Mutations in an antibody Fv against a Chryseobacterium TfoX/Sxy family protein

The target was a TfoX/Sxy family protein from Chryseobacterium: MYNEQLVNRIRETLMHENNVIEKKMFQGLSFMVDDKLCIGVRNEEILCRIDPQQAELELEKEYCRPMIHGKRVAKGYIFVSKEGYHKNKDFQYYIDLCLAYNKVVQKAKKK

The starting Fv, numbered sequentially along each chain rather than by an antibody scheme, was: VH: EVQLQQSGPELVKPGASVKISCKASGYTFTTYYMNWVKQSHGKNLEWIGLIDPDDGDTRYNQKFKGKATLTVDKSSRTAYMELLSLTSEDSAVYYCARLMRKSKKMDVWGAGTTVTVSS VL: DIQMTQTTSSLSASLGDRVTISCRASQDIIVAVHWYQQKPDGTVNLLIFYAVILRSGVPSRFSGSGSGTDYSLTISNLEQEDIATYFCQQAFPEPYTFGGGTKLEIK

A model of the two together, with the target as the first chain:
């Protein structure tokens, strides 16, 4: 389940990326950039794949929570609730974190 | 810097009431829950309840309903806990702690307020 | 109410040691466990949240692990400042509950 207005907002921020594929994943919609999960939507939350050390800092924030996968914390994945991305500059901040990590995640570095 | 400054120690008689305070600074007071924790005999920690400073809504541990009353004053960024009908079992250190709405972690604690009920 | 059990109430170790403090929940709490350090002066610090995430500013010698009902806090390379009582807290349902604490002493 995912909010269509939020999905469209993400589409607009990713329109300059060349290899973007949308897939239904994690009970929502995920955006794959260069065949790697970059950002997702579940209900009104955004799922961000970011540098794992940065994720620990973001998880200290009020409106961020970890992704639980296989009964374990998925390192580098955070959910940001609506209150955390409501302002346009905060929304762009999380998009930028996702795109920056997407460029350096292990698959991108292997050629 | 995020800080919670608690009022000083209280020496009170059985049957009386006491109201202790917790003044917040360094963050937007209404963004986080404020909650209170009792520490008995220097070891056992018990959650008393929380208050949402934005609207004053409260939730209590059933054990402390009727014993503790939580309030806030937004203008002074201060949380209060009143303890009623004090007995020797209420002698403890009482902490206020900022509570995250999603994770329910208590990321900032006050220094504690010692309440001593003497007969 | 969920009971959190720290079976070791007191623990003595040497500087430089690795110690592990255990915490067991009466039911699965899906990594909703936080760890606190209470110094002898009463100061309480959050160390670890969601069982495994180290709070910024906390030394890397602290770590957390576990899932389901069984959780632990590990302190490697023990230092004098680590003299404290350590508490786990479940954050799954209200009322939030704490373990009984493990007092760490340096011999």
């Amino acid at each position: 389940m995912y909010n269509e207005q939020l999905v469209n907002r993400i589409r607009e921020t990713l329109m300059h990326e060349n290899n973007v594929i949308e897939k239904k994943m994690f009970q929502g919609l995920s955006f794959m950039v260069d065949d790697k999960l970059c950002i997702g939507v579940r209900n009104e939350e955004i799922l961000c794949r970011i540098d794992p050390q940065q994720a620990e800092l973001e998880l200290e924030k009020e409106y961020c929570r970890p992704m639980i996968h296989g009964k374990r914390v998925a390192k580098g994945y955070i959910f940001v609730s609506k209150e955390g991305y409501h302002k346009n500059k905060d929304f762009q901040y999380y998009i930028d974190l996702c795109l920056a990590y997407n460029k350096v995640v292990q698959k991108a570095k292997k050629k | 810097e995020v800080q919670l400054q608690q009022s000083g120690p209280e020496l009170v008689k059985p049957g009386a009431s006491v109201k202790i305070s917790c003044k917040a600074s360094g963050y937007t007071f209404t963004t986080y829950y404020m909650n209170w924790v009792k520490q008995s005999h220097g070891k056992n920690l018990e959650w008393i309840g929380l208050i949402d400073p934005d609207d004053g809504d409260t939730r209590y541990n059933q054990k402390f309903k009727g014993k503790a009353t939580l309030t806030v004053d937004k203008s002074s960024r201060t949380a209060y806990m009143e303890l009623l009908s004090l007995t020797s079992e209420d002698s403890a250190v009482y902490y206020c702690a900022r509570l995250m709405r999603k994770s329910k972690k208590m990321d900032v604690w006050g220094a504690g307020t010692t309440v001593t009920v003497s007969s | 109410d969920i009971q959190m059990t720290q079976t070791t109430s007191s623990l003595s170790a040497s500087l430089g040691d690795r110690v592990t403090i255990s915490c067991r929940a009466s039911q699965d709490i899906i990594v909703a466990v936080h760890w606190y350090q209470q110094k002898p002066d009463g100061t309480v610090n959050l160390l670890i949240f969601y069982a495994v995430i180290l709070r910024s500013g906390v030394p890397s010698r602290f770590s957390g692990s576990g899932s389901g009902t069984d959780y632990s806090l590990t302190i490697s390379n023990l230092e004098q400042e680590d003299i404290a009582t350590y508490f786990c807290q479940q954050a799954f349902p209200e009322p939030y509950t704490f373990g009984g604490g493990t007092k760490l002493e340096i011999k």

All structures and binding changes were predicted computationally, and none was confirmed by measurement.

Round 1 introduced heavy L99F/M100L in CDR-H3, and the predicted outcome was an improvement. Methionine had lain against target K61 and E62, whereas leucine kept only E62. Position 99 made no steady contact in either form. Heavy K102 newly met target Y63 and light I30 met target K71, so the pair may have helped indirectly by settling the loops. Both mutations entered the parent.

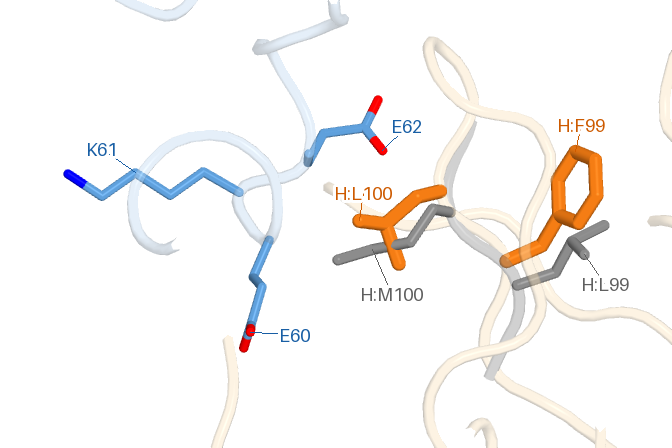
Heavy L99F/M100L near target E60, K61 and E62, with old side chains gray, new ones orange and target residues blue. Here and below, any dashes link polar atoms that lie close in one sampled model; the text counts only contacts that most of the models share.

In round 2, incorporating heavy L100R was predicted to reduce affinity sharply. Leucine had rested against target E62, and with arginine the complex could not be placed reliably. Although a positive charge looks attractive beside glutamate, this position may lack room for a long, charged side chain.

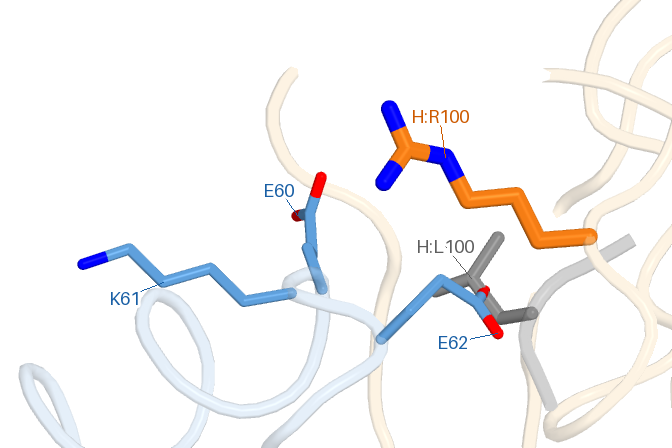
Heavy L100R near target E60, K61 and E62.

With light D28P/R55K present in round 3, the modelled hold loosened. Proline removed the salt bridge from D28 in CDR-L1 to target K71, while position 55 in CDR-L2 only grazed target E60 with either residue. The lost charge pair was the likelier cause, and a new contact between heavy K102 and target E62 did not compensate.

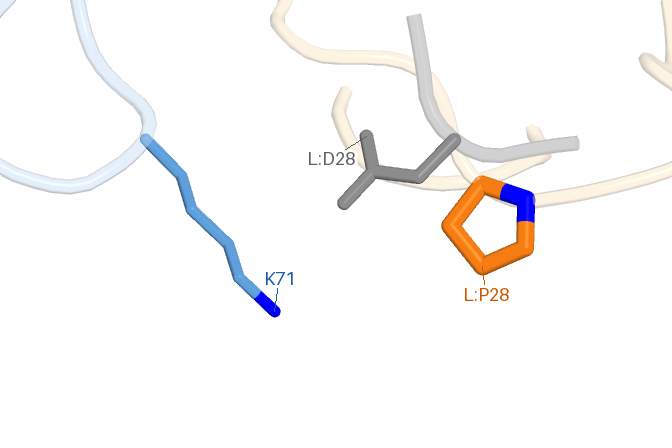
Light D28P near target K71.

For light D28S/I30V in round 4, the computed result was much weaker binding. Both CDR-L1 residues had engaged target K71, aspartate through charge and isoleucine through packing. Removing the charge and shortening its neighbor plausibly released that lysine, but no dependable structure emerged to confirm this.

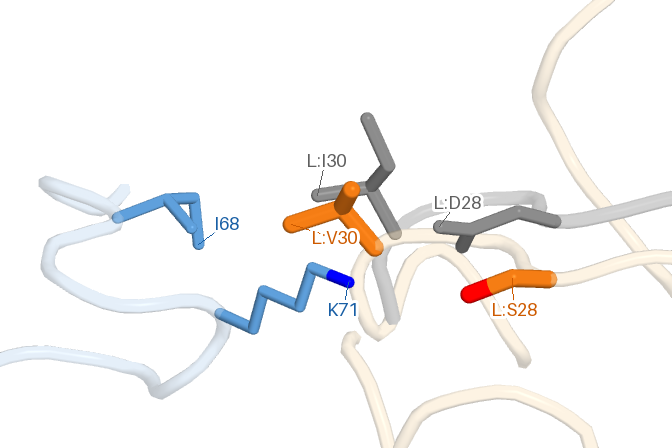
Light D28S/I30V near target I68 and K71.

Heavy K102M, in round 5, left predicted binding about the same. Lysine at this CDR-H3 position had leaned on target Y63, and methionine reached R65 and S81 as well. The broader contact brought no clear benefit, so the parent kept lysine.

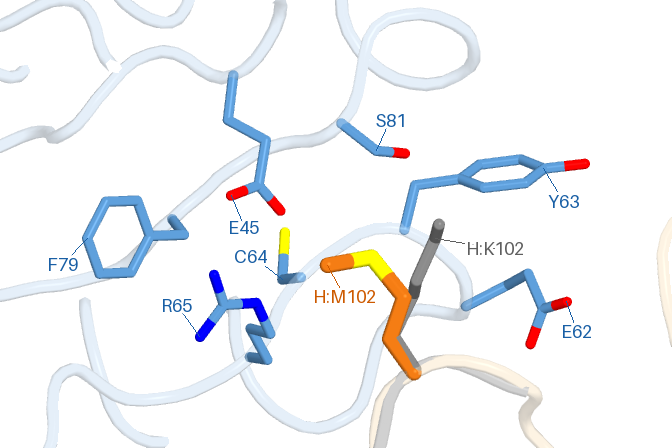
Heavy K102M among target residues including Y63, R65 and S81.

Round 6 brought heavy Y32H/D54A, and predicted binding improved. Histidine in CDR-H1 sat against target E62 as tyrosine had, and position 54 in CDR-H2 had no lasting contact before or after. The contacts did not explain the gain or show which mutation supplied it. Both were carried forward.

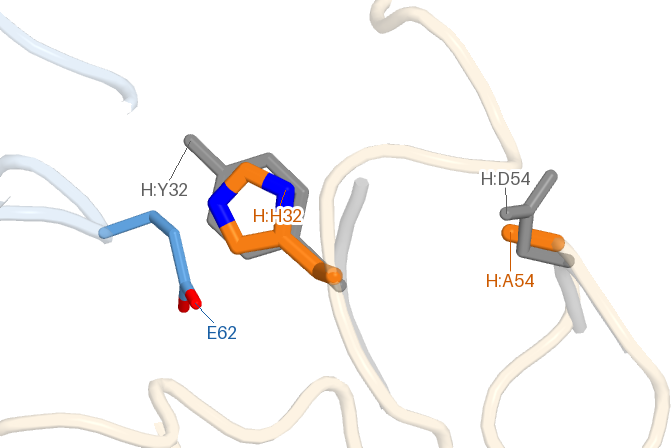
Heavy Y32H/D54A with target E62.

Round 7 incorporated heavy K102M into the new parent, with little effect on predicted affinity. Here lysine touched target Y63 and hydrogen-bonded to S81. Methionine kept Y63 and added E62 and R65, but that hydrogen bond disappeared, as did a salt bridge from heavy R101 to target E83. Added packing may have balanced the polar losses. Lysine stayed.

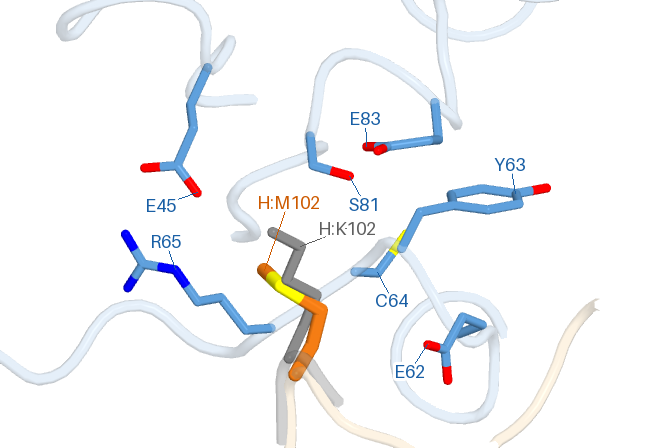
Heavy K102M among target residues including E62, Y63, R65, S81 and E83.

Once heavy T31I was present in round 8, the predicted grip weakened. Either side chain at this CDR-H1 position only brushed target E62. Heavy H32 gained a hydrogen bond to E62, and heavy R101 settled against it but lost its salt bridge to target E83. The cost may have come from this rearrangement, although round 7 had tolerated losing that bridge.

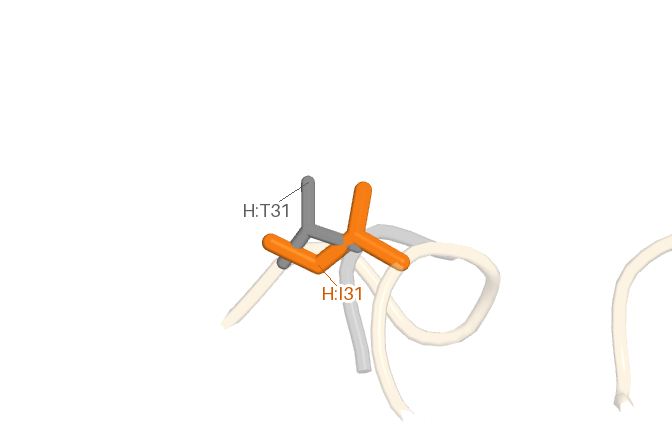
Heavy T31I, with no target residue close enough to be drawn.

The computation for light F49L/I53T in round 9 gave far weaker binding. Framework F49 had covered target L59 and E60, and I53 in CDR-L2 had lain against E56 on the same helix. The mutant had no reliable binding arrangement. A smaller leucine and a polar threonine probably offered the helix too little nonpolar surface.

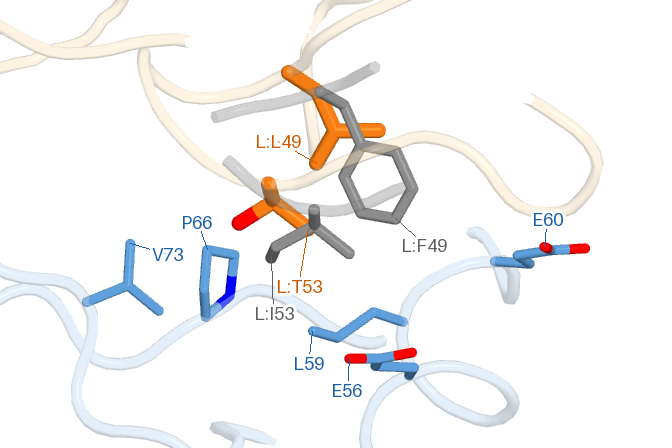
Light F49L/I53T near target E56, L59 and E60.

Round 10 made the mutation heavy S103T, and the modelled outcome was stronger binding. Serine in CDR-H3 had scarcely reached target C64, whereas threonine rested against R65 on the same strand. Its extra methyl group probably added packing while preserving a small, hydroxyl-bearing side chain. This design became the parent.

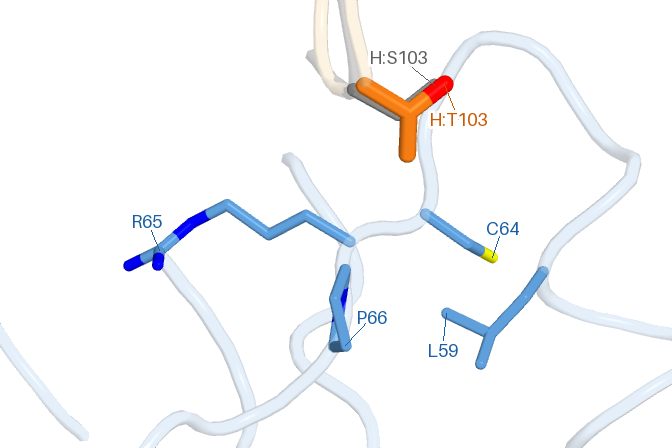
Heavy S103T near target C64, R65 and P66.

In round 11, combining heavy T31I with light V31L lowered predicted affinity. Both positions had made only glancing contacts. Heavy I31 now pressed against target E62, and light L31 in CDR-L1 against target I68 and R72. However, light D28 and I30 both let go of target K71, and heavy R101 again lost target E83. The extra contacts, including others around target K61 and E62, apparently could not replace the salt bridges.

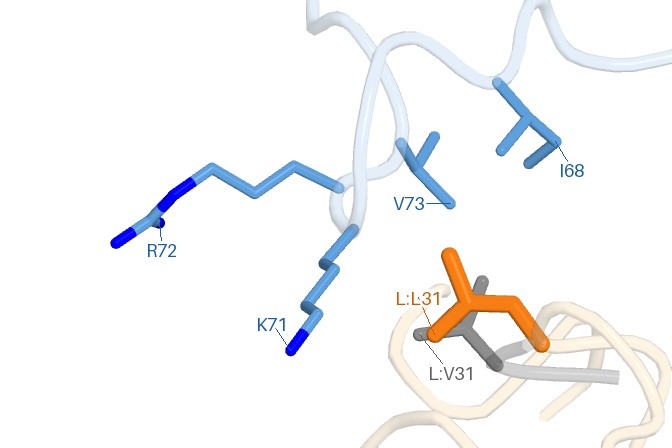
Light V31L near target I68, K71, R72 and V73.

With light I53G/R55Q in round 12, the modelled hold loosened greatly. Glycine left no side chain to meet target E56, and glutamine lost arginine's faint contact with target E60. The Fv bound in a different orientation, with G53 skimming target G70 and K71, suggesting that this stretch of CDR-L2 helped position it on the helix.

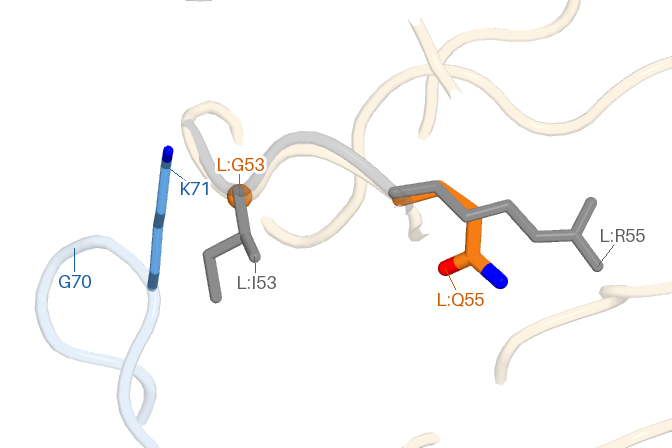
Light I53G/R55Q near target G70 and K71, with the old binder laid onto the new pose.

For heavy H32R with light Y50M in round 13, computed binding was far weaker. Arginine preserved the contact with target E62. Light Y50 in CDR-L2 had spanned target P66, I68 and V73, but methionine reached only P66. Light I53 also met P66, while light F49 lost its packing and light S56 a hydrogen bond with target E60. Losing the ring over a hydrophobic patch was a plausible cause, though arginine could have contributed.

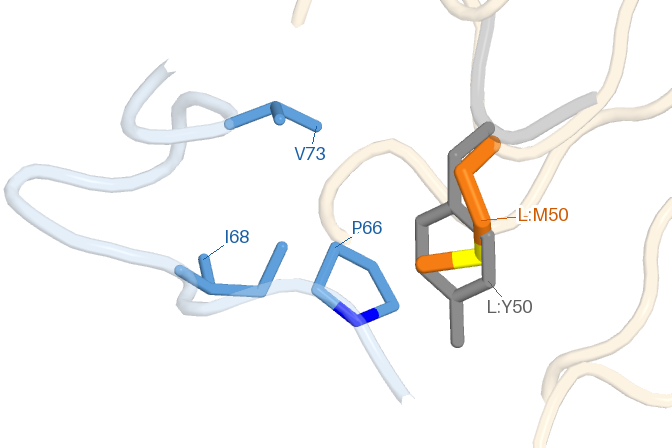
Light Y50M near target P66, I68 and V73.

Heavy T103F with light S56K, in round 14, weakened predicted binding. The Fv adopted another orientation, with phenylalanine against target P66 and V73 instead of R65. Light S56 in CDR-L2 had hydrogen-bonded to target E60 through its backbone and side chain, whereas lysine found no stable partner despite its complementary charge. Either the added bulk or the lost bonds could have moved the Fv.

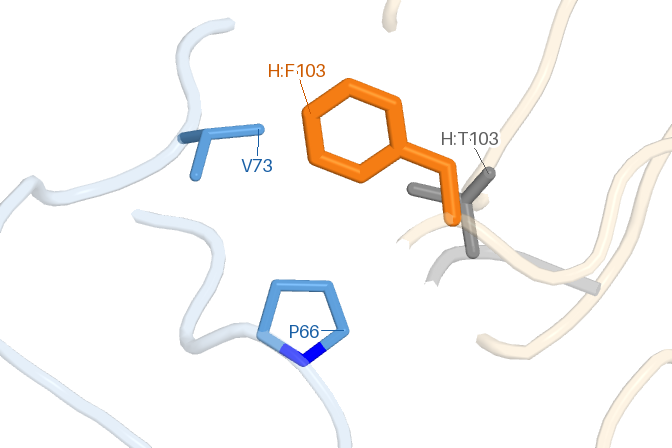
Heavy T103F near target P66 and V73, with the old binder laid onto the new pose.

Round 15 introduced heavy K105A, and the predicted outcome was a decline. This CDR-H3 lysine had donated a hydrogen bond to the backbone of target L59, which alanine's side chain cannot do. The Fv shifted, separating heavy R101 from target E83 and light I30 from target K71. The lysine therefore seemed to steady both chains on the target.

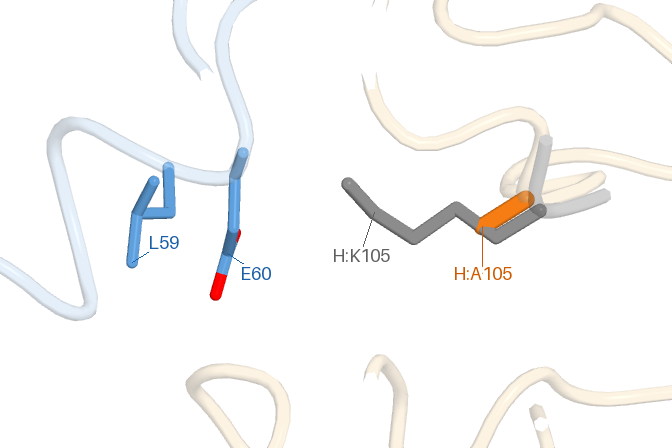
Heavy K105A near target L59 and E60.

Incorporating light I30Y in round 16 reduced computed affinity. Isoleucine had nestled against target K71, but tyrosine only grazed target I68, which light V31 now engaged more fully. The larger ring apparently suited this target loop less well than a branched aliphatic side chain.

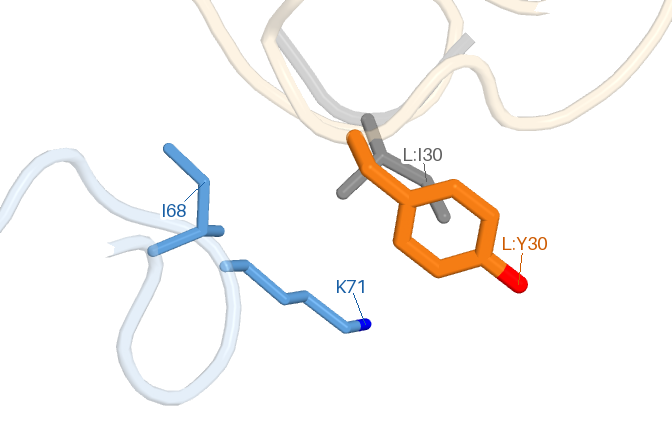
Light I30Y near target I68 and K71.

With light Y50F/V52Y in round 17, the predicted hold stayed about level. Phenylalanine kept target P66 but lost I68 and V73, and tyrosine at 52, also in CDR-L2, gave up valine's contact with V73. The contacts did not explain this tolerance, though an aromatic ring on P66 may have sufficed. The parent was retained.

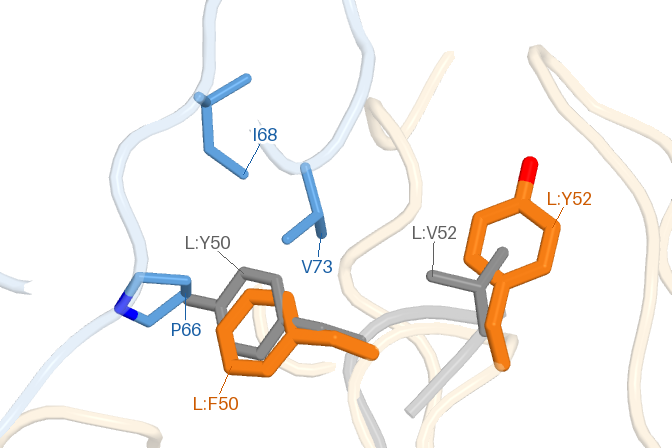
Light Y50F/V52Y near target P66, I68 and V73.

For heavy L100I with light F49Y in round 18, the computation gave much weaker binding. Isoleucine reduced leucine's packing against target E62 to a slight touch. Tyrosine kept target L59 and hydrogen-bonded to the backbone of E56 but lost E60, while light I53 gained target V73. Poorer fit around target E60 and E62 may have outweighed the new bond, but neither mutation was tested alone.

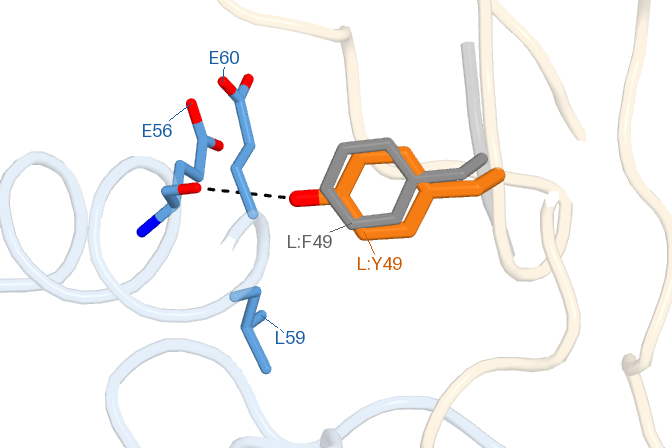
Light F49Y near target E56, L59 and E60.

The best design was the parent from round 10, predicted to bind far better than the start and with a confidently modelled interface. It carried heavy Y32H/D54A/L99F/M100L/S103T and an unchanged light chain: VH: EVQLQQSGPELVKPGASVKISCKASGYTFTTHYMNWVKQSHGKNLEWIGLIDPADGDTRYNQKFKGKATLTVDKSSRTAYMELLSLTSEDSAVYYCARFLRKTKKMDVWGAGTTVTVSS VL: DIQMTQTTSSLSASLGDRVTISCRASQDIIVAVHWYQQKPDGTVNLLIFYAVILRSGVPSRFSGSGSGTDYSLTISNLEQEDIATYFCQQAFPEPYTFGGGTKLEIK

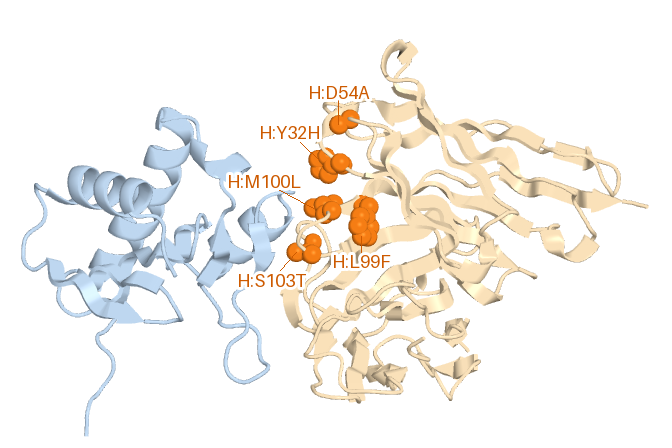
The final complex, with the target pale blue, the binder pale orange and side chains that differ from the start as orange spheres.

On the heavy chain, the predictions favored H32 and L100 against target E62, with a positive R101 bridging to target E62 and E83. They also favored a compact threonine at 103 against target R65 and a lysine at 105 long enough to reach the backbone of target L59. Heavy 102 accepted lysine or methionine beside target Y63. Heavy L99F/M100L and Y32H/D54A were supported only as pairs.

On the light chain, the predictions favored an acidic D28 and a branched I30 at target K71, hydrophobic F49 and I53 along the target helix, a small hydrogen-bonding S56 at target E60, and an aromatic residue at 50 over target P66. Most of this evidence came from paired mutations. The predictions argued against arginine at heavy 100, isoleucine at heavy 31, tyrosine at light 30, and shrinking the side chains that met the helix. Extra contacts brought no predicted gain when they displaced existing salt bridges or hydrogen bonds.